# Mutating a minibinder against a Chlorovirus deaminase domain protein

Our target was a CMP/dCMP-type deaminase domain-containing protein from Chlorovirus.

Target sequence: MSKAEKFYSLACYHAQLFSKDPNTKVAALVIDNNNNIASVGYNGLPRGFEETSDRWEKPMKYNYVVHAEANAIATAARNGVRLDGCSIITTLFPCKECSKLIIQSGIRKVITSKPCKDSSWLESFSFSNEMFDECGIEVEYL

Starting binder sequence: GPSMAERAADELISRLRAGEFRRPSDVRRAAQRAVAELRAAGLEEDAIILDAAVRMVLMMFSERPLTDEQRRIIDLMLQHLSEVLRQ

The predicted pose of the binder on its target:
């Protein structure tokens, strides 16, 4: 297994251990240039927000859920950790909103799973890929 | 070689799977030793992966008592890690 595959596997375990999303459990690992973990995130409700079953139910959960990538980036900010030049490993391809955060944080490389060929994902992937390509973000599929 | 460093990593994983650690500080100390031995042996990638996996175990200490599902997932992760480090 490659190093990227090993980190991806750990991210998958992280999602299963910590995410409370009943439908989709996602994690993100931000890795620095020395291959140390700079930050970790999973999808969840905001810190301090009461966990209730109705807040996890569709469609209401989409108003509250923070994506794994956003949590990893925000956690780095809370801890004063610089992400410039880092790589991010995500267990699902980042949506267009998280792609904006990835770019703005200074992350230079995205390592992720190949996206499913689903029409609902194609539009979001298209915007993410356009921004990554134009901004010089490297994308590696596992 | 397979090697004091590799045996130290395997011993740590075995002890984690057996639930031998009572306190997070004991896990941290044992992990620091095993990671350092891997690095000293030139096994930097293995050291990085072991360190990352141990950090996840340490995060689970705040979730005690663990659910049966969490116990199963941690055990699967540790089993997989042992296989990966053996190559």
């Amino acid at each position: 297994m490659s190093k990227a595959e090993k980190f991806y596997s750990l991210a998958c375990y992280h999602a299963q251990l910590f995410s409370k999303d009943p439908n989709t459990k996602v994690a993100a690992l931000v890795i620095d240039n020395n291959n140390n973990i700079a930050s970790v995130g999973y999808n969840g409700l905001p810190r301090g927000f009461e966990e209730t079953s109705d807040r996890w139910e569709k469609p209401m959960k989409y108003n509250y859920v923070v994506h794994a990538e956003a949590n990893a980036i925000a956690t780095a900010a809370r801890n004063g950790v610089r992400l410039d030049g880092c790589s991010i490993i995500t267990t699902l391809f980042p949506c267009k909103e998280c792609s904006k955060l990835i770019i703005q944080s200074g992350i230079r490389k995205v390592i992720t799973s190949k996206p499913c060929k689903d029409s609902s994902w194609l539009e979001s992937f298209s915007f993410s890929n356009e921004m990554f390509d134009e901004c010089g973000i490297e994308v590696e599929y596992l | 070689g397979p090697s004091m460093a590799e045996r130290a990593a395997d011993e740590l994983i075995s002890r984690l799977r057996a639930g031998e650690f009572r306190r997070p500080s004991d896990v941290r100390r044992a992990a620091q030793r095993a990671v350092a031995e891997l690095r000293a042996a030139g096994l930097e990638e293995d050291a990085i992966i072991l360190d990352a996996a141990v950090r996840m175990v340490l995060m689970m200490f705040s979730e005690r008592p663990l659910t049966d599902e969490q116990r199963r997932i941690i055990d699967l992760m540790l089993q997989h890690l042992s296989e990966v480090l053996r190559q």

Every structure here, and every verdict on whether binding rose, fell or held steady, was computed rather than measured.

## Round 1: Ala5 to Gly, Arg28 to Gln

We compared a binder carrying Ala5 to Gly and Arg28 to Gln with the starting design, and the computed outcome was positive for binding. These positions, in helices 1 and 2, had no lasting contact with the target before or after. Elsewhere, binder Glu63 settled against target Phe18, and binder Gln70 gained a hydrogen bond to the backbone of target Leu17. Any benefit was presumably indirect. This variant became the current lead.

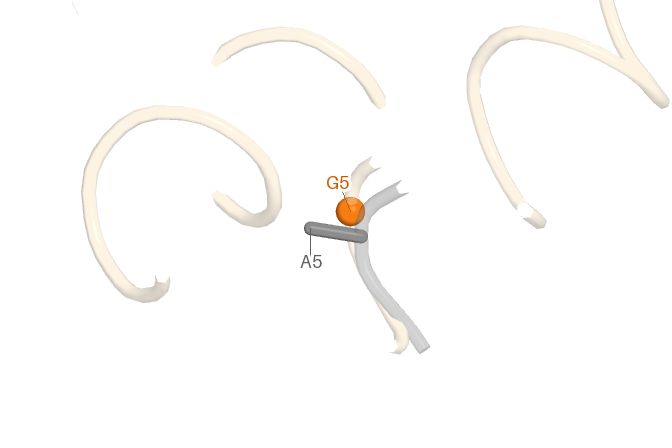
Ala5 to Gly, with the old side chain gray and the new orange; target residues, blue in close-ups, are too distant to appear here. In every panel, a dashed line is a polar contact in that particular model; only those that persist from model to model count as bonds in the text.

## Round 2: Ile48 to Phe, Ile73 to Phe

With Ile48 to Phe and Ile73 to Phe, predicted binding trailed far behind that of the current lead. Binder Ile48, in helix 3, had rested against target Phe7 and Asn35, and binder Ile73, in helix 4, against target Gln16 and Leu17. The variant could not be placed reliably, so crowding by the larger rings was only a guess. We kept neither mutation.

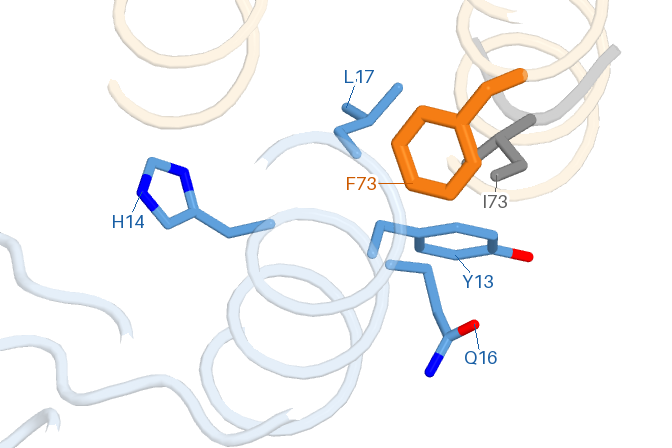
Ile73 to Phe, overlaid on the earlier pose, with target Tyr13, His14, Gln16 and Leu17.

## Round 3: Ile48 to His, Ile49 to Trp, Ile74 to Trp

For Ile48 to His, Ile49 to Trp and Ile74 to Trp, the prediction was a large loss of affinity. Binder His48 kept target Asn35 but lost Phe7. Binder Trp49 also left Phe7, although it reached target Leu10 and hydrogen-bonded to the Lys6 backbone. Binder Trp74 only grazed target Leu17, where isoleucine had packed, and binder Glu45 lost its salt bridge to target Lys6. Giving up hydrophobic contact with the Phe7 ring may have contributed. The current lead stood.

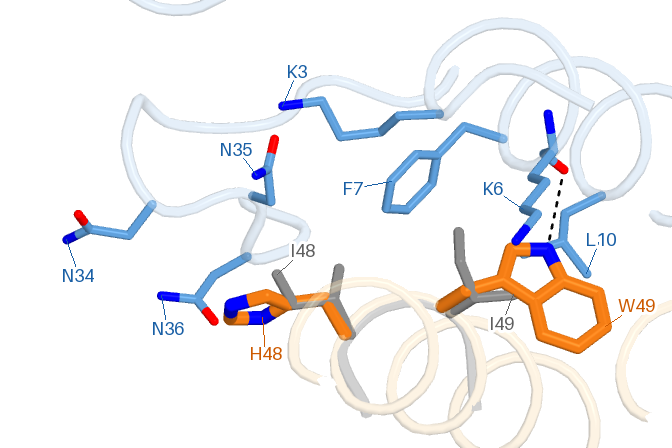
Ile49 to Trp and Ile48 to His, with target Lys6, Phe7, Leu10 and Asn35.

## Round 4: Ala53 to Met, Ile74 to Val, His80 to Asn

Our calculations indicated that Ala53 to Met, Ile74 to Val and His80 to Asn strongly disfavored complex formation. The first two positions kept their contacts, faint with target Leu10 and closer with target Leu17. In helix 4, binder His80 had hydrogen-bonded to target Ser9 and Tyr13 while leaning on that tyrosine. Asparagine retained only the bond to Tyr13, suggesting that the histidine ring supplied useful reach and surface. We discarded all three mutations.

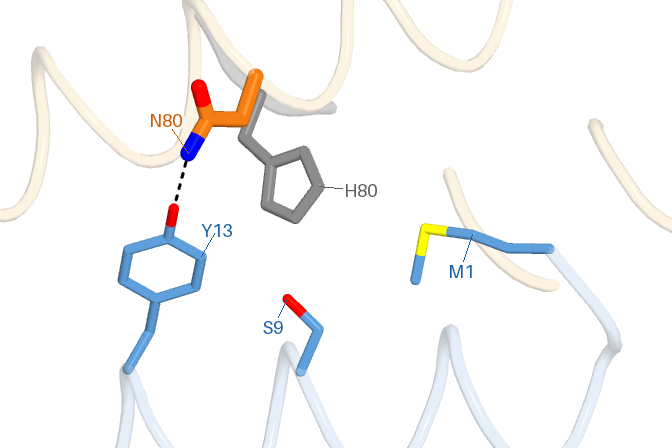
His80 to Asn, with target Met1, Ser9 and Tyr13.

## Round 5: Glu45 to Asp, Met59 to Leu, Gln87 to Phe

With Glu45 to Asp, Met59 to Leu and Gln87 to Phe in place, the design was expected to bind worse. In helix 3, the shorter Asp45 formed its salt bridge with target Lys3 instead of Lys6, which paired with binder Asp46. Binder Leu59 kept target Phe18 but lost His14, and the binder's terminal Phe87 lacked glutamine's hydrogen bond to the backbone of target Met1. Any of these could have mattered, and none was carried forward.

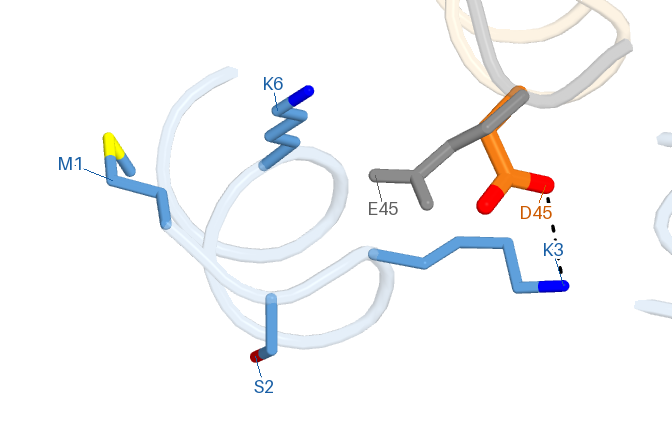
Glu45 to Asp, with target Lys3 and Lys6.

## Round 6: Glu45 to Asp, Ala52 to Ser

Under Glu45 to Asp and Ala52 to Ser, modelled binding was impaired. The salt bridge again moved from target Lys6 to Lys3. Binder Ala52 had sat against target Ile37, whereas serine only brushed target Phe7, Leu10 and Ile37. A hydroxyl may have been poorly suited to that greasy patch, though we could not separate the two mutations. The current lead stayed.

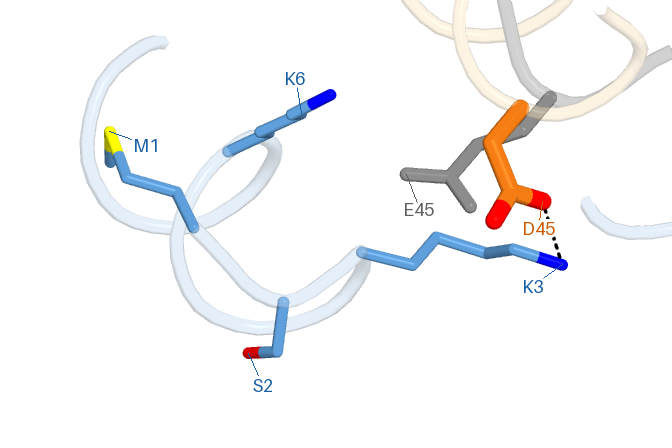
Glu45 to Asp, beside target Met1, Ser2, Lys3 and Lys6.

## Round 7: Ala53 to Val, Glu63 to Asp, Val84 to Ile

Set against the current lead, Ala53 to Val, Glu63 to Asp and Val84 to Ile were computed to be strongly negative for binding. Binder position 53 still skimmed target Leu10, and position 84 still met target Lys6. The shortened loop residue Asp63 lost target Phe18, while binder Ala52 and Arg55 both let go of target Ile37. Branched valine might have disturbed how helix 3 sat, but the contacts did not establish a cause. We dropped the variant.

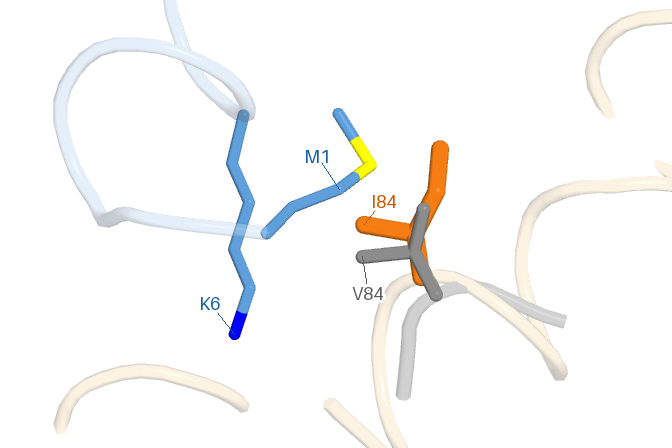
Val84 to Ile, with target Met1 and Lys6.

## Round 8: Glu45 to Gln, Met77 to Ile, Val84 to Gln

Predicted binding with Glu45 to Gln, Met77 to Ile and Val84 to Gln fell far short of the current lead's. No trustworthy pose emerged, leaving only the old contacts to reason from. Binder Gln45 lacked the charge that had paired with target Lys6, and Gln84 replaced a nonpolar neighbor of that lysine. In helix 4, isoleucine may have lacked methionine's flexible reach to target Leu10 and Tyr13. Nothing was retained.

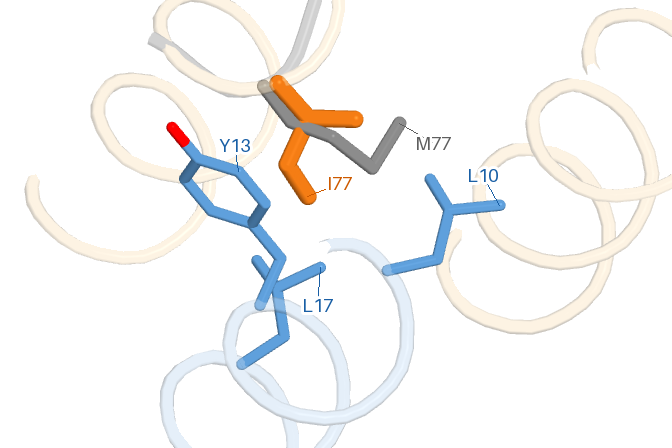
Met77 to Ile, overlaid on the earlier pose, with target Leu10, Tyr13 and Leu17.

## Round 9: Ile49 to Trp, Arg55 to Phe

For Ile49 to Trp and Arg55 to Phe, we predicted a loss of affinity. Binder Trp49 again traded target Phe7 for Leu10. Binder Phe55 lay against target Ile37 and Val40, but could not donate arginine's hydrogen bond to the Ile37 backbone. The added aromatic surface apparently did not repay those losses, and the current lead remained.

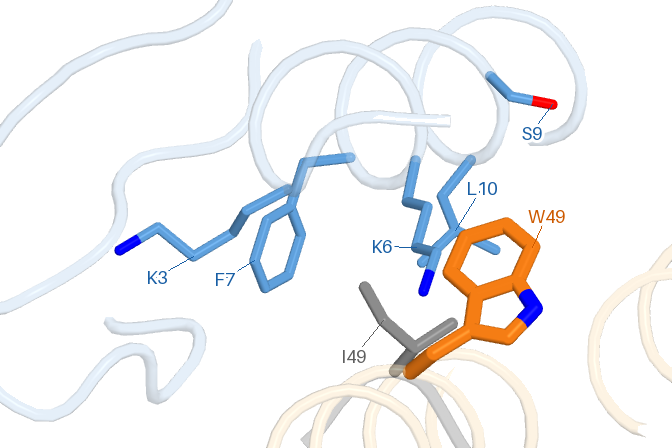
Ile49 to Trp, with target Lys6, Phe7 and Leu10.

## Round 10: Arg55 to Met, Leu76 to Tyr, Met77 to Phe

By our calculations, Arg55 to Met, Leu76 to Tyr and Met77 to Phe heavily disfavored the complex. Its geometry was too uncertain to interpret. Previously, binder Arg55 had hydrogen-bonded to the backbone of target Ile37, and binder Leu76 had just reached target Tyr13. A rigid ring at binder position 77 may have fitted poorly against target Leu10 and Tyr13. We set the variant aside.

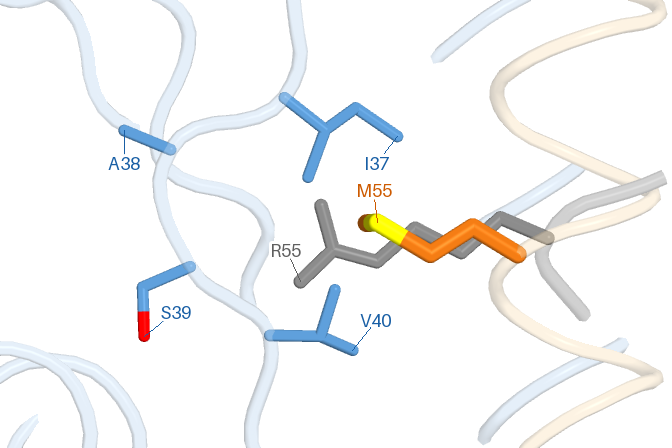
Arg55 to Met, with target Ile37, Ala38, Ser39 and Val40.

## Round 11: Ile49 to Val, Met77 to Arg

Carrying Ile49 to Val and Met77 to Arg, the design was expected to bind far worse. Again we had no dependable pose. Valine trimmed a side chain that had covered target Lys6 and Phe7, and arginine put a charge where methionine had met target Leu10 and Tyr13. Burying that charge would probably have been costly. Both mutations were dropped.

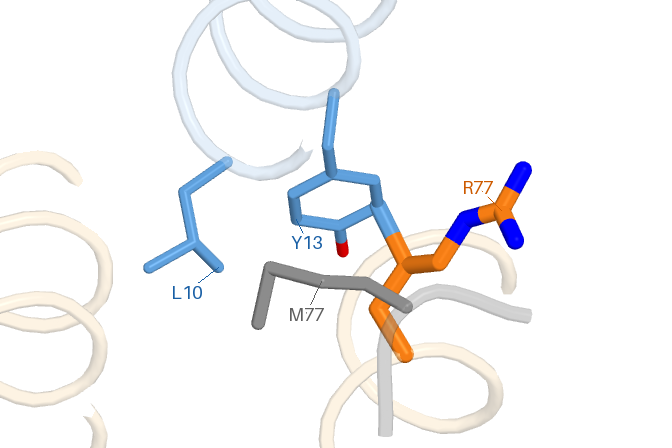
Met77 to Arg, with target Leu10 and Tyr13.

## Round 12: Asp46 to Val, Ile48 to Val, Glu63 to Arg

Modelled binding was weakened under Asp46 to Val, Ile48 to Val and Glu63 to Arg. Binder position 46 lost only a marginal contact with target Lys6, and binder Val48 kept target Phe7 and Asn35. Binder Arg63 held target Phe18 and added a hydrogen bond to target Tyr42. These local contacts did not explain the decline, although binder Arg55 and Gln70 lost their hydrogen bonds to the target backbone. We kept the current lead.

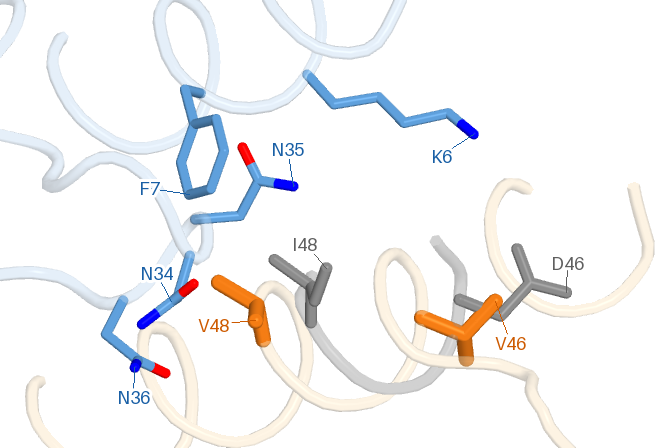
Ile48 to Val and Asp46 to Val, with target Lys6, Phe7 and Asn35.

## Round 13: Ala8 to Gly, Met60 to Gln, Ile73 to Thr

Compared with the current lead, Ala8 to Gly, Met60 to Gln and Ile73 to Thr gave a computed outcome that was strongly positive for binding. The binder shifted on the target. In helix 3, its Gln60 kept target Phe18 and exchanged target Leu17 for His14, a plausible partner for a polar amide. In helix 4, the smaller Thr73 kept target Leu17 and exchanged Gln16 for Phe18. Position 8, in helix 1, remained out of contact.

Binder Phe61 also joined the group around target Phe18, while binder Arg55 released target Ile37. Better enclosure of the Phe18 ring may have outweighed that loss, but no single mutation could take the credit. All three entered the current lead.

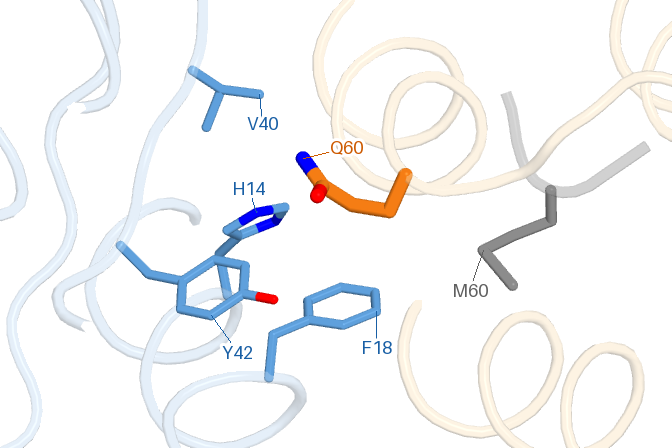
Met60 to Gln, with the old binder overlaid on the new pose, beside target His14, Phe18, Val40 and Tyr42.

## Round 14: Ala52 to Gln, Phe61 to Met

With Ala52 to Gln and Phe61 to Met, predicted binding trailed that of the current lead. Binder Gln52 kept target Phe7 and Ile37 and added hydrogen bonds to the backbone of target Asn35 and Ile37. In the binder's loop, however, Met61 lost target Phe18. Either the aromatic contact mattered, we inferred, or burying glutamine cost more than its bonds returned. Neither mutation was kept.

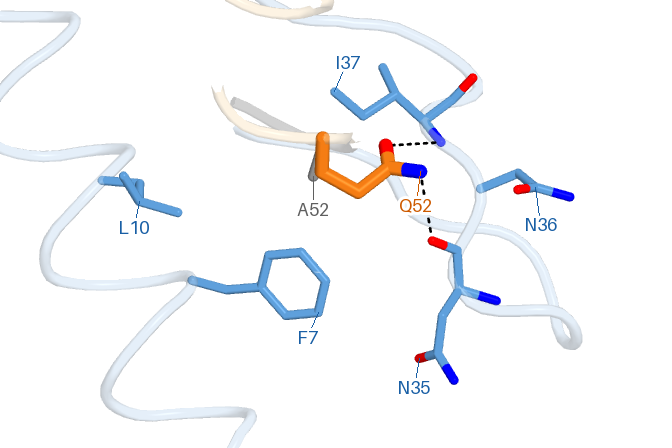
Ala52 to Gln, with target Phe7, Asn35, Asn36 and Ile37.

## Round 15: Gln60 to Leu, Leu76 to Tyr

Our calculations indicated that Gln60 to Leu and Leu76 to Tyr strongly disfavored complex formation. The pose moved, and binder Leu60 touched target Leu17 and Phe18, as methionine once had, giving up target His14. Binder position 76 switched from target Leu17 to Tyr13. This fitted a preference for a polar residue at position 60, but Tyr76 had also featured in round 10's large loss. The current lead was unchanged.

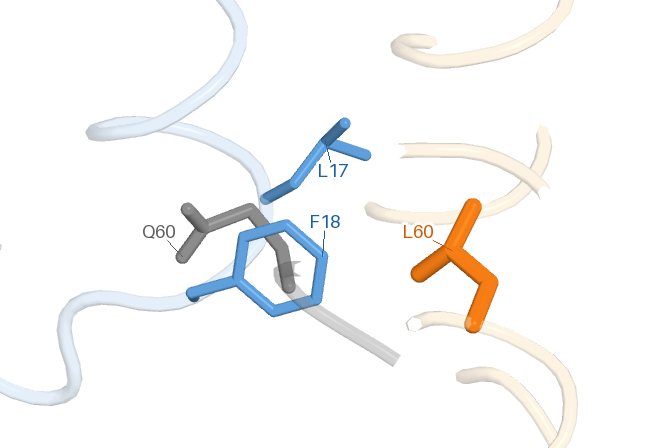
Gln60 to Leu, with the old binder overlaid on the new pose, beside target Leu17 and Phe18.

## Round 16: Leu50 to Phe, Ser82 to His, Gln87 to Asn

With Leu50 to Phe, Ser82 to His and Gln87 to Asn in place, the design was expected to bind better. Binder positions 50 and 82, in helices 3 and 4, made no persistent target contact before or after, and position 87 lost its hold on target Met1. Elsewhere, binder Met59 gained target Ile37, and binder His80 gained target Leu10. The mutated residues' own contacts did not explain the gain, which may have been indirect. We kept all three.

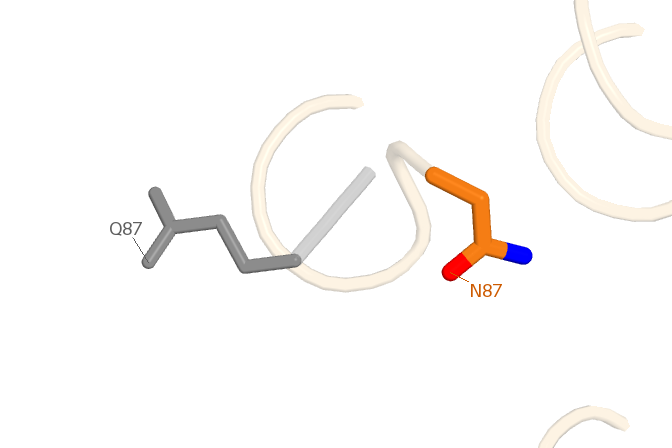
Gln87 to Asn, with the old binder overlaid on the new pose and no target residue near enough to draw.

## What the predictions favored

The best design combined rounds 1, 13 and 16. It was predicted to bind far better than the start, with a confidently modelled interface.

Final binder sequence: GPSMGERGADELISRLRAGEFRRPSDVQRAAQRAVAELRAAGLEEDAIIFDAAVRMVLMQFSERPLTDEQRRTIDLMLQHLHEVLRN

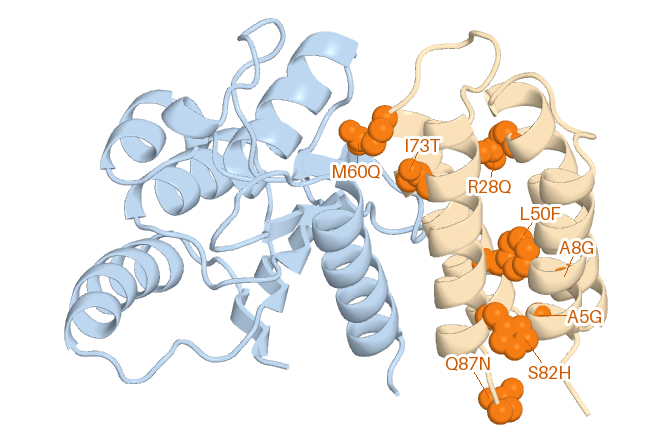
The final complex, with the target pale blue, the binder pale orange and side chains that differ from the start as orange spheres.

Because mutations always came in groups, these preferences were inferences. Along binder helix 3, the predictions favored Glu45 for its reach to target Lys6, aliphatic Ile48 and Ile49 against target Phe7, and small Ala52 and Ala53 against target Phe7, Leu10 and Ile37. The binder's flexible Met56 covered target Leu10, His14 and Leu29, and its Met59 covered target Ile37, Ser39 and Val40. Around target Phe18, the favored binder combination was polar Gln60, aromatic Phe61 and compact Thr73, alongside Val57.

Along binder helix 4, they favored nonpolar Leu76 and Met77 against target Tyr13 and Leu17, His80 for hydrogen bonding to target Ser9, and Val84 beside target Lys6.

They disfavored variants that shortened or neutralized binder Glu45, placed rings at 48, 49 or 76, enlarged the two alanines, or made position 60 nonpolar again. Above all, they favored keeping binder Met77, since every variant without it lacked a reliable pose.